A phenylalanine lies among leucines and valines on a mostly helical face of the target, the PIN family toxin component of a toxin-antitoxin system. Charged side chains and short loops border this patch. The binder is a nanobody, numbered sequentially along its chain rather than by an antibody scheme. All structures and binding outcomes here are computed, and none has been measured.

Target sequence: MRIVLDTNAVVSALVWGGTPFKLVQAAVDGDLVLCTSPALLTELREVLTRGHLASRLEQRRSSVEEALLLYGALTIAVSPLSVPRVVPSDAEDDHVIAAAVAAEAVFLVSGDRHLLALGNHQGVRIVTPAEAVRLIAVG

Starting nanobody: QVQLVESGGGLVQAEGSLRLSCLVSGDVDIMLLAGWYRQAPGKQREFVARIFLSYQIYYADSVRGRFTISKDNSKKTLYLQMGSLQPEDTAVYYCRLLLASNYWGQGTQVTVSS

Here is the predicted structure of the unmutated complex.
Amino acid sequence: MRIVLDTNAVVSALVWGGTPFKLVQAAVDGDLVLCTSPALLTELREVLTRGHLASRLEQRRSSVEEALLLYGALTIAVSPLSVPRVVPSDAEDDHVIAAAVAAEAVFLVSGDRHLLALGNHQGVRIVTPAEAVRLIAVG
Amino acid sequence: QVQLVESGGGLVQAEGSLRLSCLVSGDVDIMLLAGWYRQAPGKQREFVARIFLSYQIYYADSVRGRFTISKDNSKKTLYLQMGSLQPEDTAVYYCRLLLASNYWGQGTQVTVSS
């Protein structure tokens, strides 16, 4: 099964661990496929480069570049043909939806209430990290 | 080109300890994603321990509290300290490095006698 994580879920997984990181571990074990896009990888770099996140990675003897290399190695990139306006309040949400549709993802994983309020978009089910972990564990 | 060579396996009595090493050679940084797996006779290979980005460490439930994964970046070496060993821990142990490709060592036999 293919899934897409929004950027905040990826940052949570890579910097703090926790529930979103359980999805990364499932991908390492071959239980699912993490998908991303060039736009989402660009956003991830921008967010991780912010001083407090970059400094936190360095304090743990890691780096922004190592986090990006790891996530790039764990994901399959898709290239959406277009990025329709779906979420008027946040154009970056449109990019994650476009990636999830292009990947034919089963889940788009997000804690963002605007994305969650859509519920389902073109067959992509939008769920929280905790819900995604439960659904993958049930099977 | 990447090579992984495990060492430190052998025969040990129950409740004993062993330390496995995995030497990594080639143009690879082992601090991104590295881990240990094991395969007992007639069973599927299973996850034992994993380290991400030098600080995120996870263990299989069956080994938590008894095994410790670590690495030494200067020696390009991944370690597995195994304590309180039981006969059920008998397996071939493999190190794994994930980057552009999955790299596996050839394995080292661990045999725990009762």

Each step makes replacements in the parent, the best design up to that point, and is compared with it.

## Step 1: F52M/L53T

In the binder's CDR2, Phe52 rests against target Phe21, Gln25, Val28 and Leu70, and Leu53 against target Glu66, Ala67 and Leu70. Due to F52M/L53T, the predicted interaction is severely undermined, and the parent stays. The variant cannot be placed reliably on the target, so its contacts are unknown. Lost hydrophobic bulk is a plausible cause.

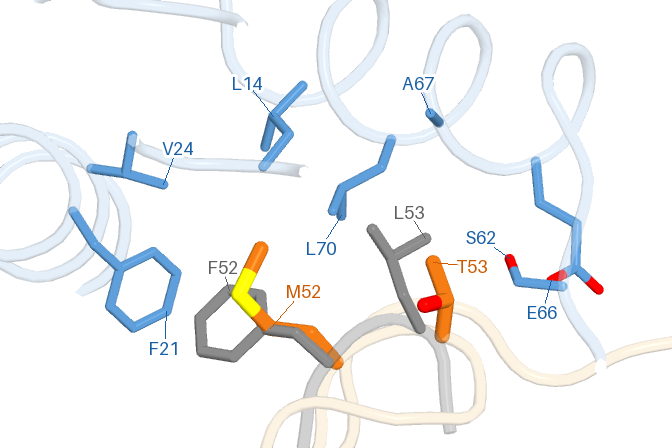
F52M/L53T near target Phe21, Glu66, Ala67 and Leu70, with old side chains gray, new ones orange and target residues blue. Each close-up shows one of several predicted models, with close polar atoms joined by dashes; the discussion ignores those that don't recur across predictions.

## Step 2: Y55F/L99S

Binder Tyr55 (CDR2) hydrogen-bonds to the target's Leu14 backbone and lies against its Leu57, Arg60 and Ser62. Binder Leu99 (CDR3) grazes target Ala73. For the Y55F/L99S variant, the predicted strength of binding grows, and it becomes the parent. Phe55 keeps the packing without the hydrogen bond, and Ser99 stays peripheral. The ring seems to matter more than its hydroxyl, though either replacement could supply the gain.

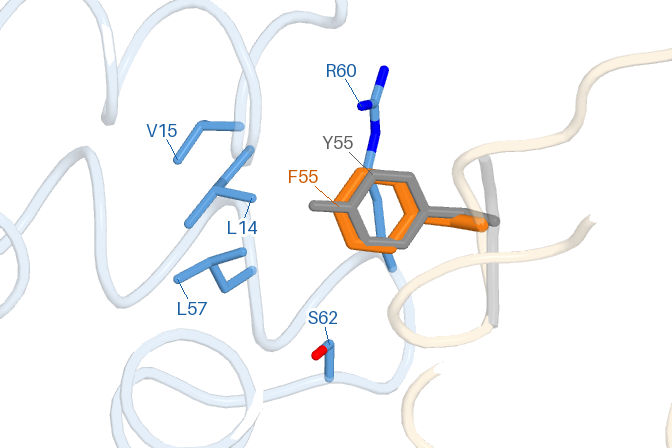
Y55F beside target Leu14, Leu57, Arg60 and Ser62.

## Step 3: Y58L/L98M

Binder Tyr58 (CDR2) covers target Phe21 and Gln25, while binder Leu98 (CDR3) meets target Leu74. The Y58L/L98M variant is predicted to bind less strongly than the parent and is dropped. Leu58 reaches only Gln25, and Met98 trades Leu74 for target Val28. Both changes may loosen the hydrophobic fit.

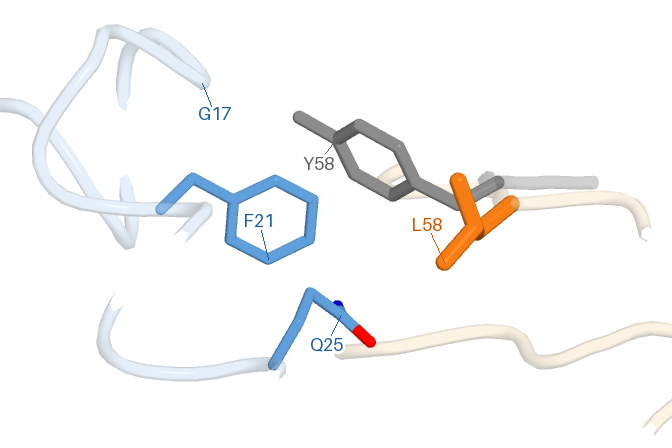
Y58L beside target Phe21 and Gln25.

## Step 4: I30R/S99R

Binder Ile30 (CDR1) leans on target Glu66, and binder Ser99 skims target Ala73. In comparison to the parent, the binder carrying I30R/S99R shows essentially no change in predicted affinity, so the parent stays. Arg30 adds a salt bridge to Glu66, and Arg99 remains marginal. Packing lost elsewhere, by binder Leu32 and Tyr58, may cancel the bridge's benefit.

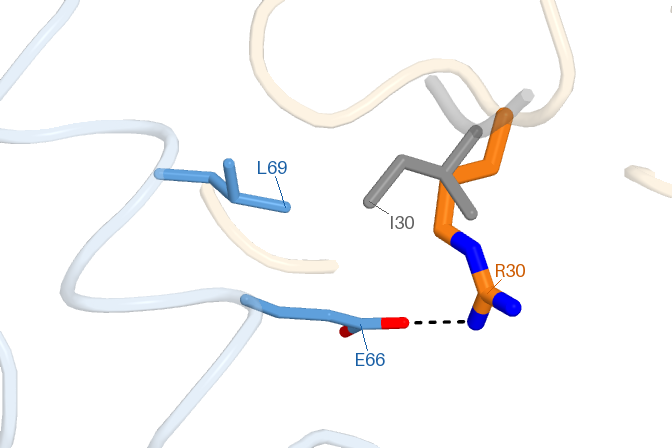
I30R beside target Glu66 and Leu69.

## Step 5: L32P/F52I

Binder Leu32 (CDR1) sits on target Glu66, Leu69 and Leu70, and binder Phe52 spans target Phe21, Gln25, Val28 and Leu70. If we introduce L32P/F52I, we see tighter predicted binding, and both replacements carry forward. Pro32 keeps the leucine's partners, while Ile52 retains only Phe21. Binder Leu53 now reaches target Leu14 and makes a backbone hydrogen bond to target Ser62, and binder Ile30 gains target Leu69. Proline may stiffen CDR1, or the smaller isoleucine may let CDR2 settle closer.

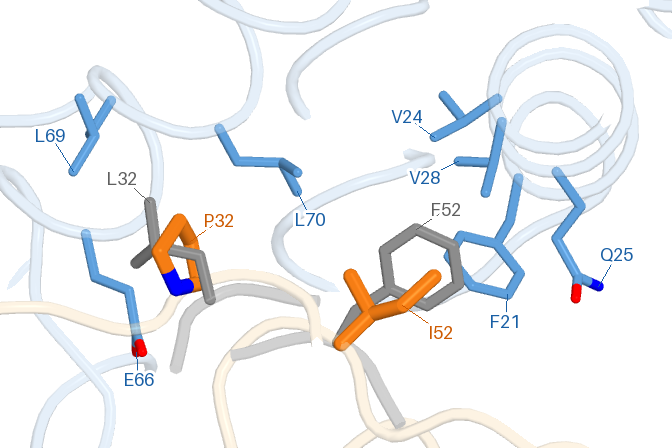
L32P/F52I among target Phe21, Gln25, Val28, Glu66, Leu69 and Leu70.

## Step 6: Y58K/L98E

Binder Tyr58 now touches target Gln25, and binder Leu98 contacts target Ala73 and Leu74. Applied to this parent, Y58K/L98E yields a looser predicted binder, which is set aside. Lys58 forms a salt bridge with target Asp29, but Glu98 only brushes target Val28, and binder Leu53, Gln56 and Arg96 lose hydrogen bonds. A carboxylate is probably a poor match for the nonpolar surface around Leu74.

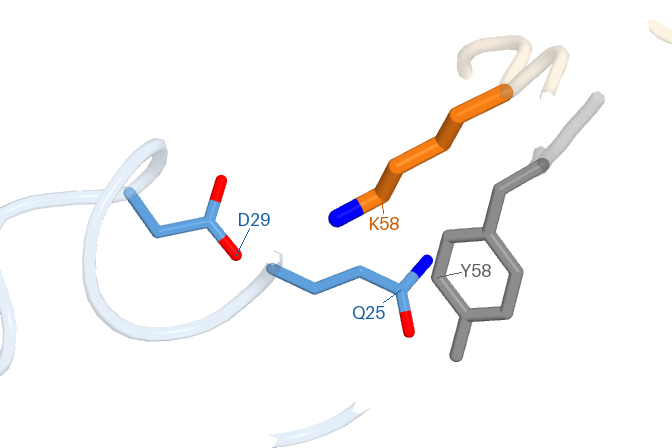
Y58K beside target Gln25 and Asp29.

## Step 7: S54Y/S99W

Binder Ser54 (CDR2) hydrogen-bonds to target Glu66, while binder Ser99 grazes target Leu69 and Ala73. Due to S54Y/S99W, the modelled interaction is greatly weakened, and the parent stays. Tyr54 lies against target Arg61 without the Glu66 bond, and Trp99 meets Leu69. Binder Leu53 and Phe55 lose their contacts with target Ser62, suggesting that the added bulk displaces CDR2.

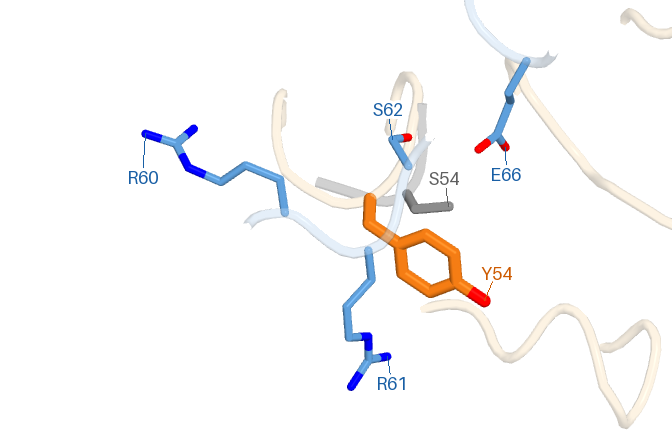
S54Y beside target Arg60, Arg61, Ser62 and Glu66.

## Step 8: L33N/S99P

Binder Leu33 (CDR1) nestles against target Val28 and Leu70, and binder Ser99 sits at the rim by target Leu69 and Ala73. For the L33N/S99P variant, the predicted strength of binding shrinks sharply, so it is discarded. Asn33 hardly reaches the leucine's partners, Pro99 presses on Ala73, and binder Gln56 and Arg96 lose hydrogen bonds to the target backbone. An amide likely suits this greasy spot poorly, and proline may also distort CDR3.

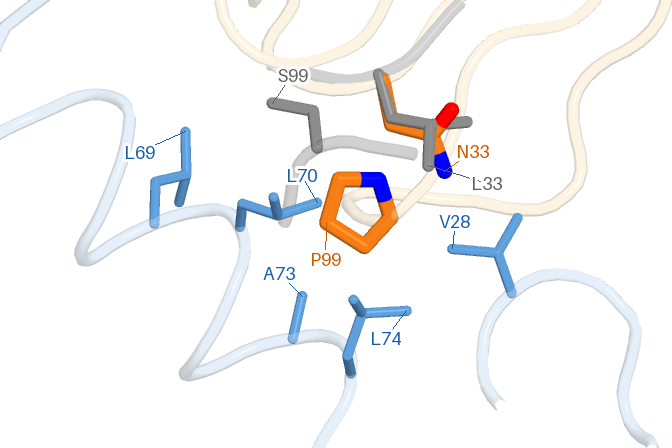
L33N/S99P near target Val28, Leu69, Leu70 and Ala73.

## Step 9: S54N/L98I

Binder Ser54 bonds to target Glu66, and binder Leu98 rests on target Ala73 and Leu74. It seems from the prediction that the S54N/L98I variant binds more strongly than the parent, which it succeeds. Asn54 keeps the Glu66 bond, lies against target Arg61 and hydrogen-bonds to that residue's backbone. Ile98 holds Leu74 alone. The amide's ability to link both target residues is a likely explanation, although the replacements are not tested separately.

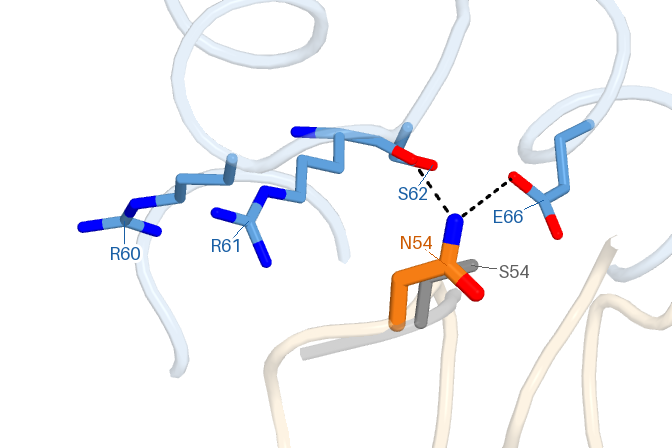
S54N beside target Arg61 and Glu66.

## Step 10: Q56F/A100L

Binder Gln56 (CDR2) hydrogen-bonds to the backbone of target Ala13 and Leu14 and touches target Phe21. Binder Ala100 (CDR3) skims target Leu69. In comparison to the parent, the binder carrying Q56F/A100L shows about the same predicted affinity and is not adopted. Phe56 spreads over target Leu14, Val15, Trp16, Gly17 and Phe21, and Leu100 settles on Leu69. The new packing appears to offset the lost hydrogen bonds, including that of binder Leu53 to target Ser62.

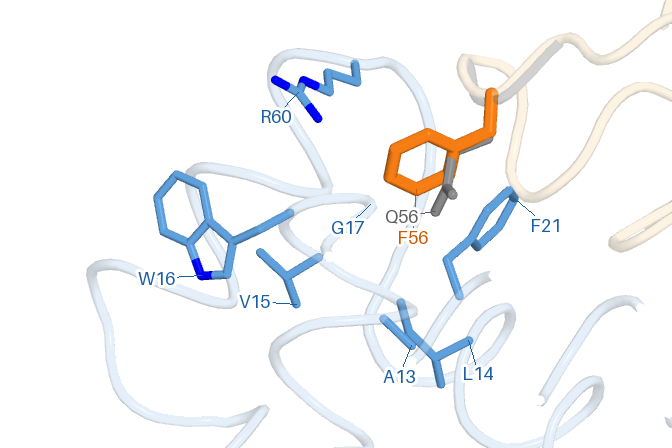
Q56F beside target Ala13 through Gly17 and Phe21.

## Step 11: I30T/Q56F

Binder Ile30 contacts target Glu66 and Leu69, while binder Gln56 holds the target backbone at Ala13 and Leu14. If we introduce I30T/Q56F, predicted binding holds steady, and the parent stays. Thr30 keeps only Glu66, and Phe56 covers target Leu14, Trp16, Gly17 and Phe21. This repeat suggests that aromatic packing can stand in for the glutamine's bonds.

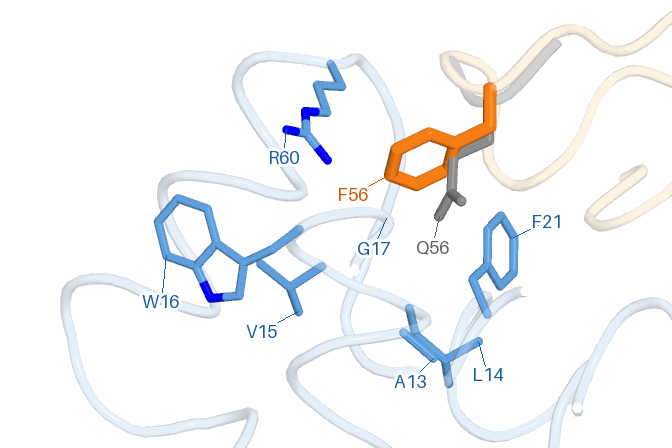
Q56F near target Leu14, Trp16, Gly17 and Phe21.

## Step 12: L53K/S99A

Binder Leu53 fits among target Leu14, Glu66, Ala67 and Leu70, with its backbone bonded to target Ser62. Binder Ser99 grazes target Leu69 and Ala73. Applied to this parent, L53K/S99A yields a far looser predicted binder and is dropped. Lys53 keeps the packing but bonds to the Leu14 backbone instead of Ser62, and neighboring binder Asn54 and Gln56 lose hydrogen bonds. Ala99 stays marginal, so a charge in a largely hydrophobic pocket is the likelier cause.

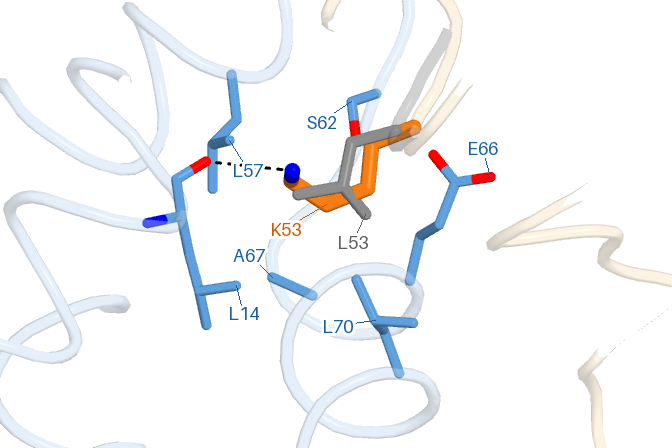
L53K among target Leu14, Ser62, Glu66, Ala67 and Leu70.

## Step 13: L33F/Q56G

Binder Leu33 bridges target Val28 and Leu70, and binder Gln56 engages target Ala13, Leu14 and Phe21. Due to L33F/Q56G, the predicted interaction is undermined, and the parent stays. Phe33 keeps only Val28, and Gly56 makes no lasting contact. Unlike phenylalanine, glycine offers no packing in return for the glutamine's bonds, which may contribute to the loss.

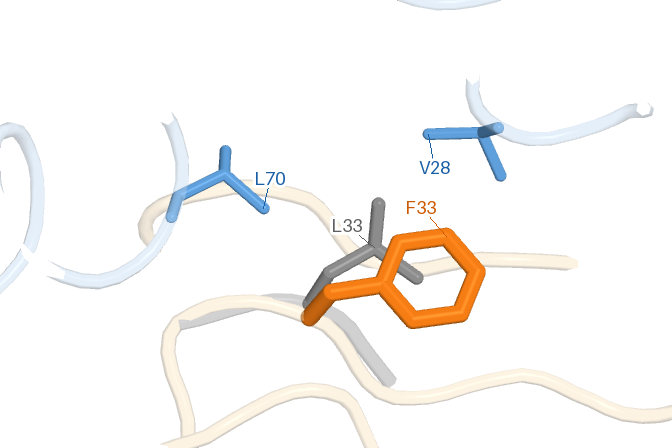
L33F beside target Val28 and Leu70.

## Step 14: N54Y/I98L

Binder Asn54 links the target's Arg61 backbone and Glu66, and binder Ile98 touches target Leu74. For the N54Y/I98L variant, the computed strength of binding falls steeply, so it is discarded. Tyr54 leans on Arg61 with neither hydrogen bond, while Leu98 regains target Ala73. Because earlier parents carry Leu98, and Tyr54 also accompanies a large drop in step 7, the tyrosine is the main suspect.

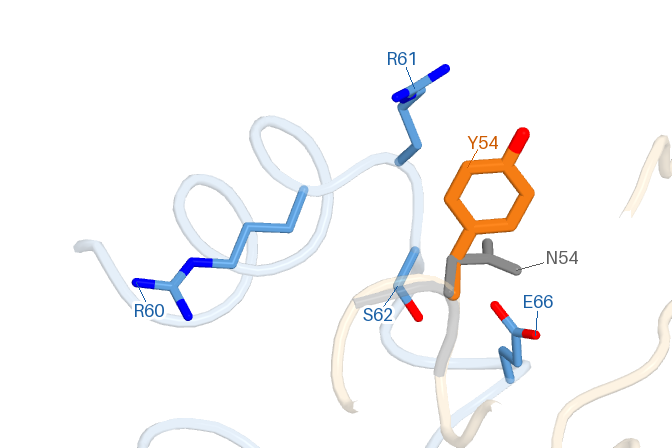
N54Y beside target Arg61 and Glu66.

## Step 15: Y58W/R96S

Binder Tyr58 rests on target Gln25, and binder Arg96 (CDR3) hydrogen-bonds to the target's Val28 backbone. The Y58W/R96S variant is predicted to bind much less strongly than the parent, which stays. Trp58 adds target Phe21, but Ser96 has no stable contact, and binder Tyr37, Arg50 and Asn54 lose hydrogen bonds. Serine is probably too short to replace the arginine, and the larger ring may also shift the binder.

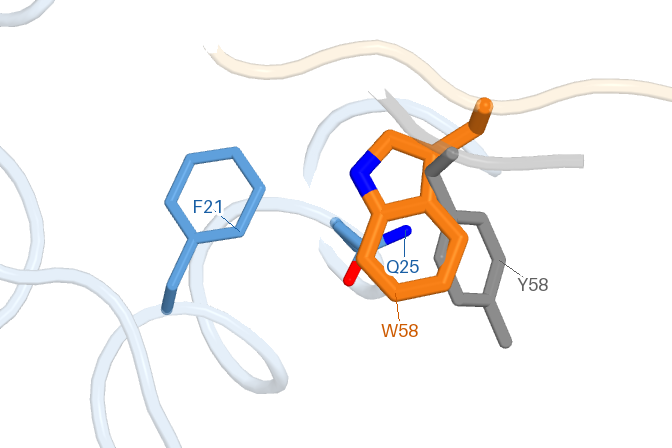
Y58W beside target Phe21 and Gln25.

## What the predictions favor

The best design comes from step 9 and carries L32P/F52I/S54N/Y55F/L98I/L99S. Its interface is modelled with confidence, and its predicted binding is far stronger than that of the starting nanobody.

Final nanobody: QVQLVESGGGLVQAEGSLRLSCLVSGDVDIMPLAGWYRQAPGKQREFVARIILNFQIYYADSVRGRFTISKDNSKKTLYLQMGSLQPEDTAVYYCRLISASNYWGQGTQVTVSS

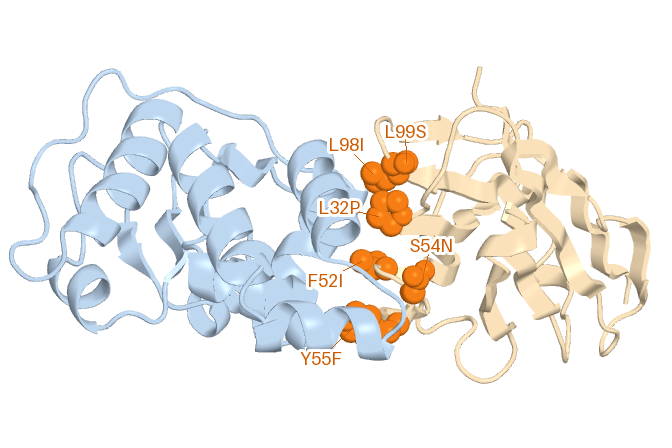
The whole final complex, with the target pale blue, the binder pale orange and side chains that differ from the start as orange spheres.

The predictions favor compact nonpolar side chains over the target's hydrophobic face: binder Pro32 and Leu33 around target Leu70, Ile52 on target Phe21, Leu53 between target Leu14 and Leu70, and Ile98 on target Leu74. Aromatic binder residues Phe55 and Tyr58 cover target Arg60 and Gln25.

At the edges, the favored groups are polar. Binder Asn54 links target Arg61 and Glu66, Arg96 reaches the target's Val28 backbone, and Arg50 and framework Tyr37 engage target Asp29. Binder position 56 accepts either glutamine for hydrogen bonds or phenylalanine for packing, and position 30 appears tolerant.

Though drawn from paired replacements, the predictions argue against polar or charged side chains at binder positions 33, 53 and 98, tyrosine at 54, and very small residues at 56 or 96. Neither variant with an added salt bridge improves predicted binding, so preserving the hydrophobic fit and its surrounding hydrogen bonds comes first.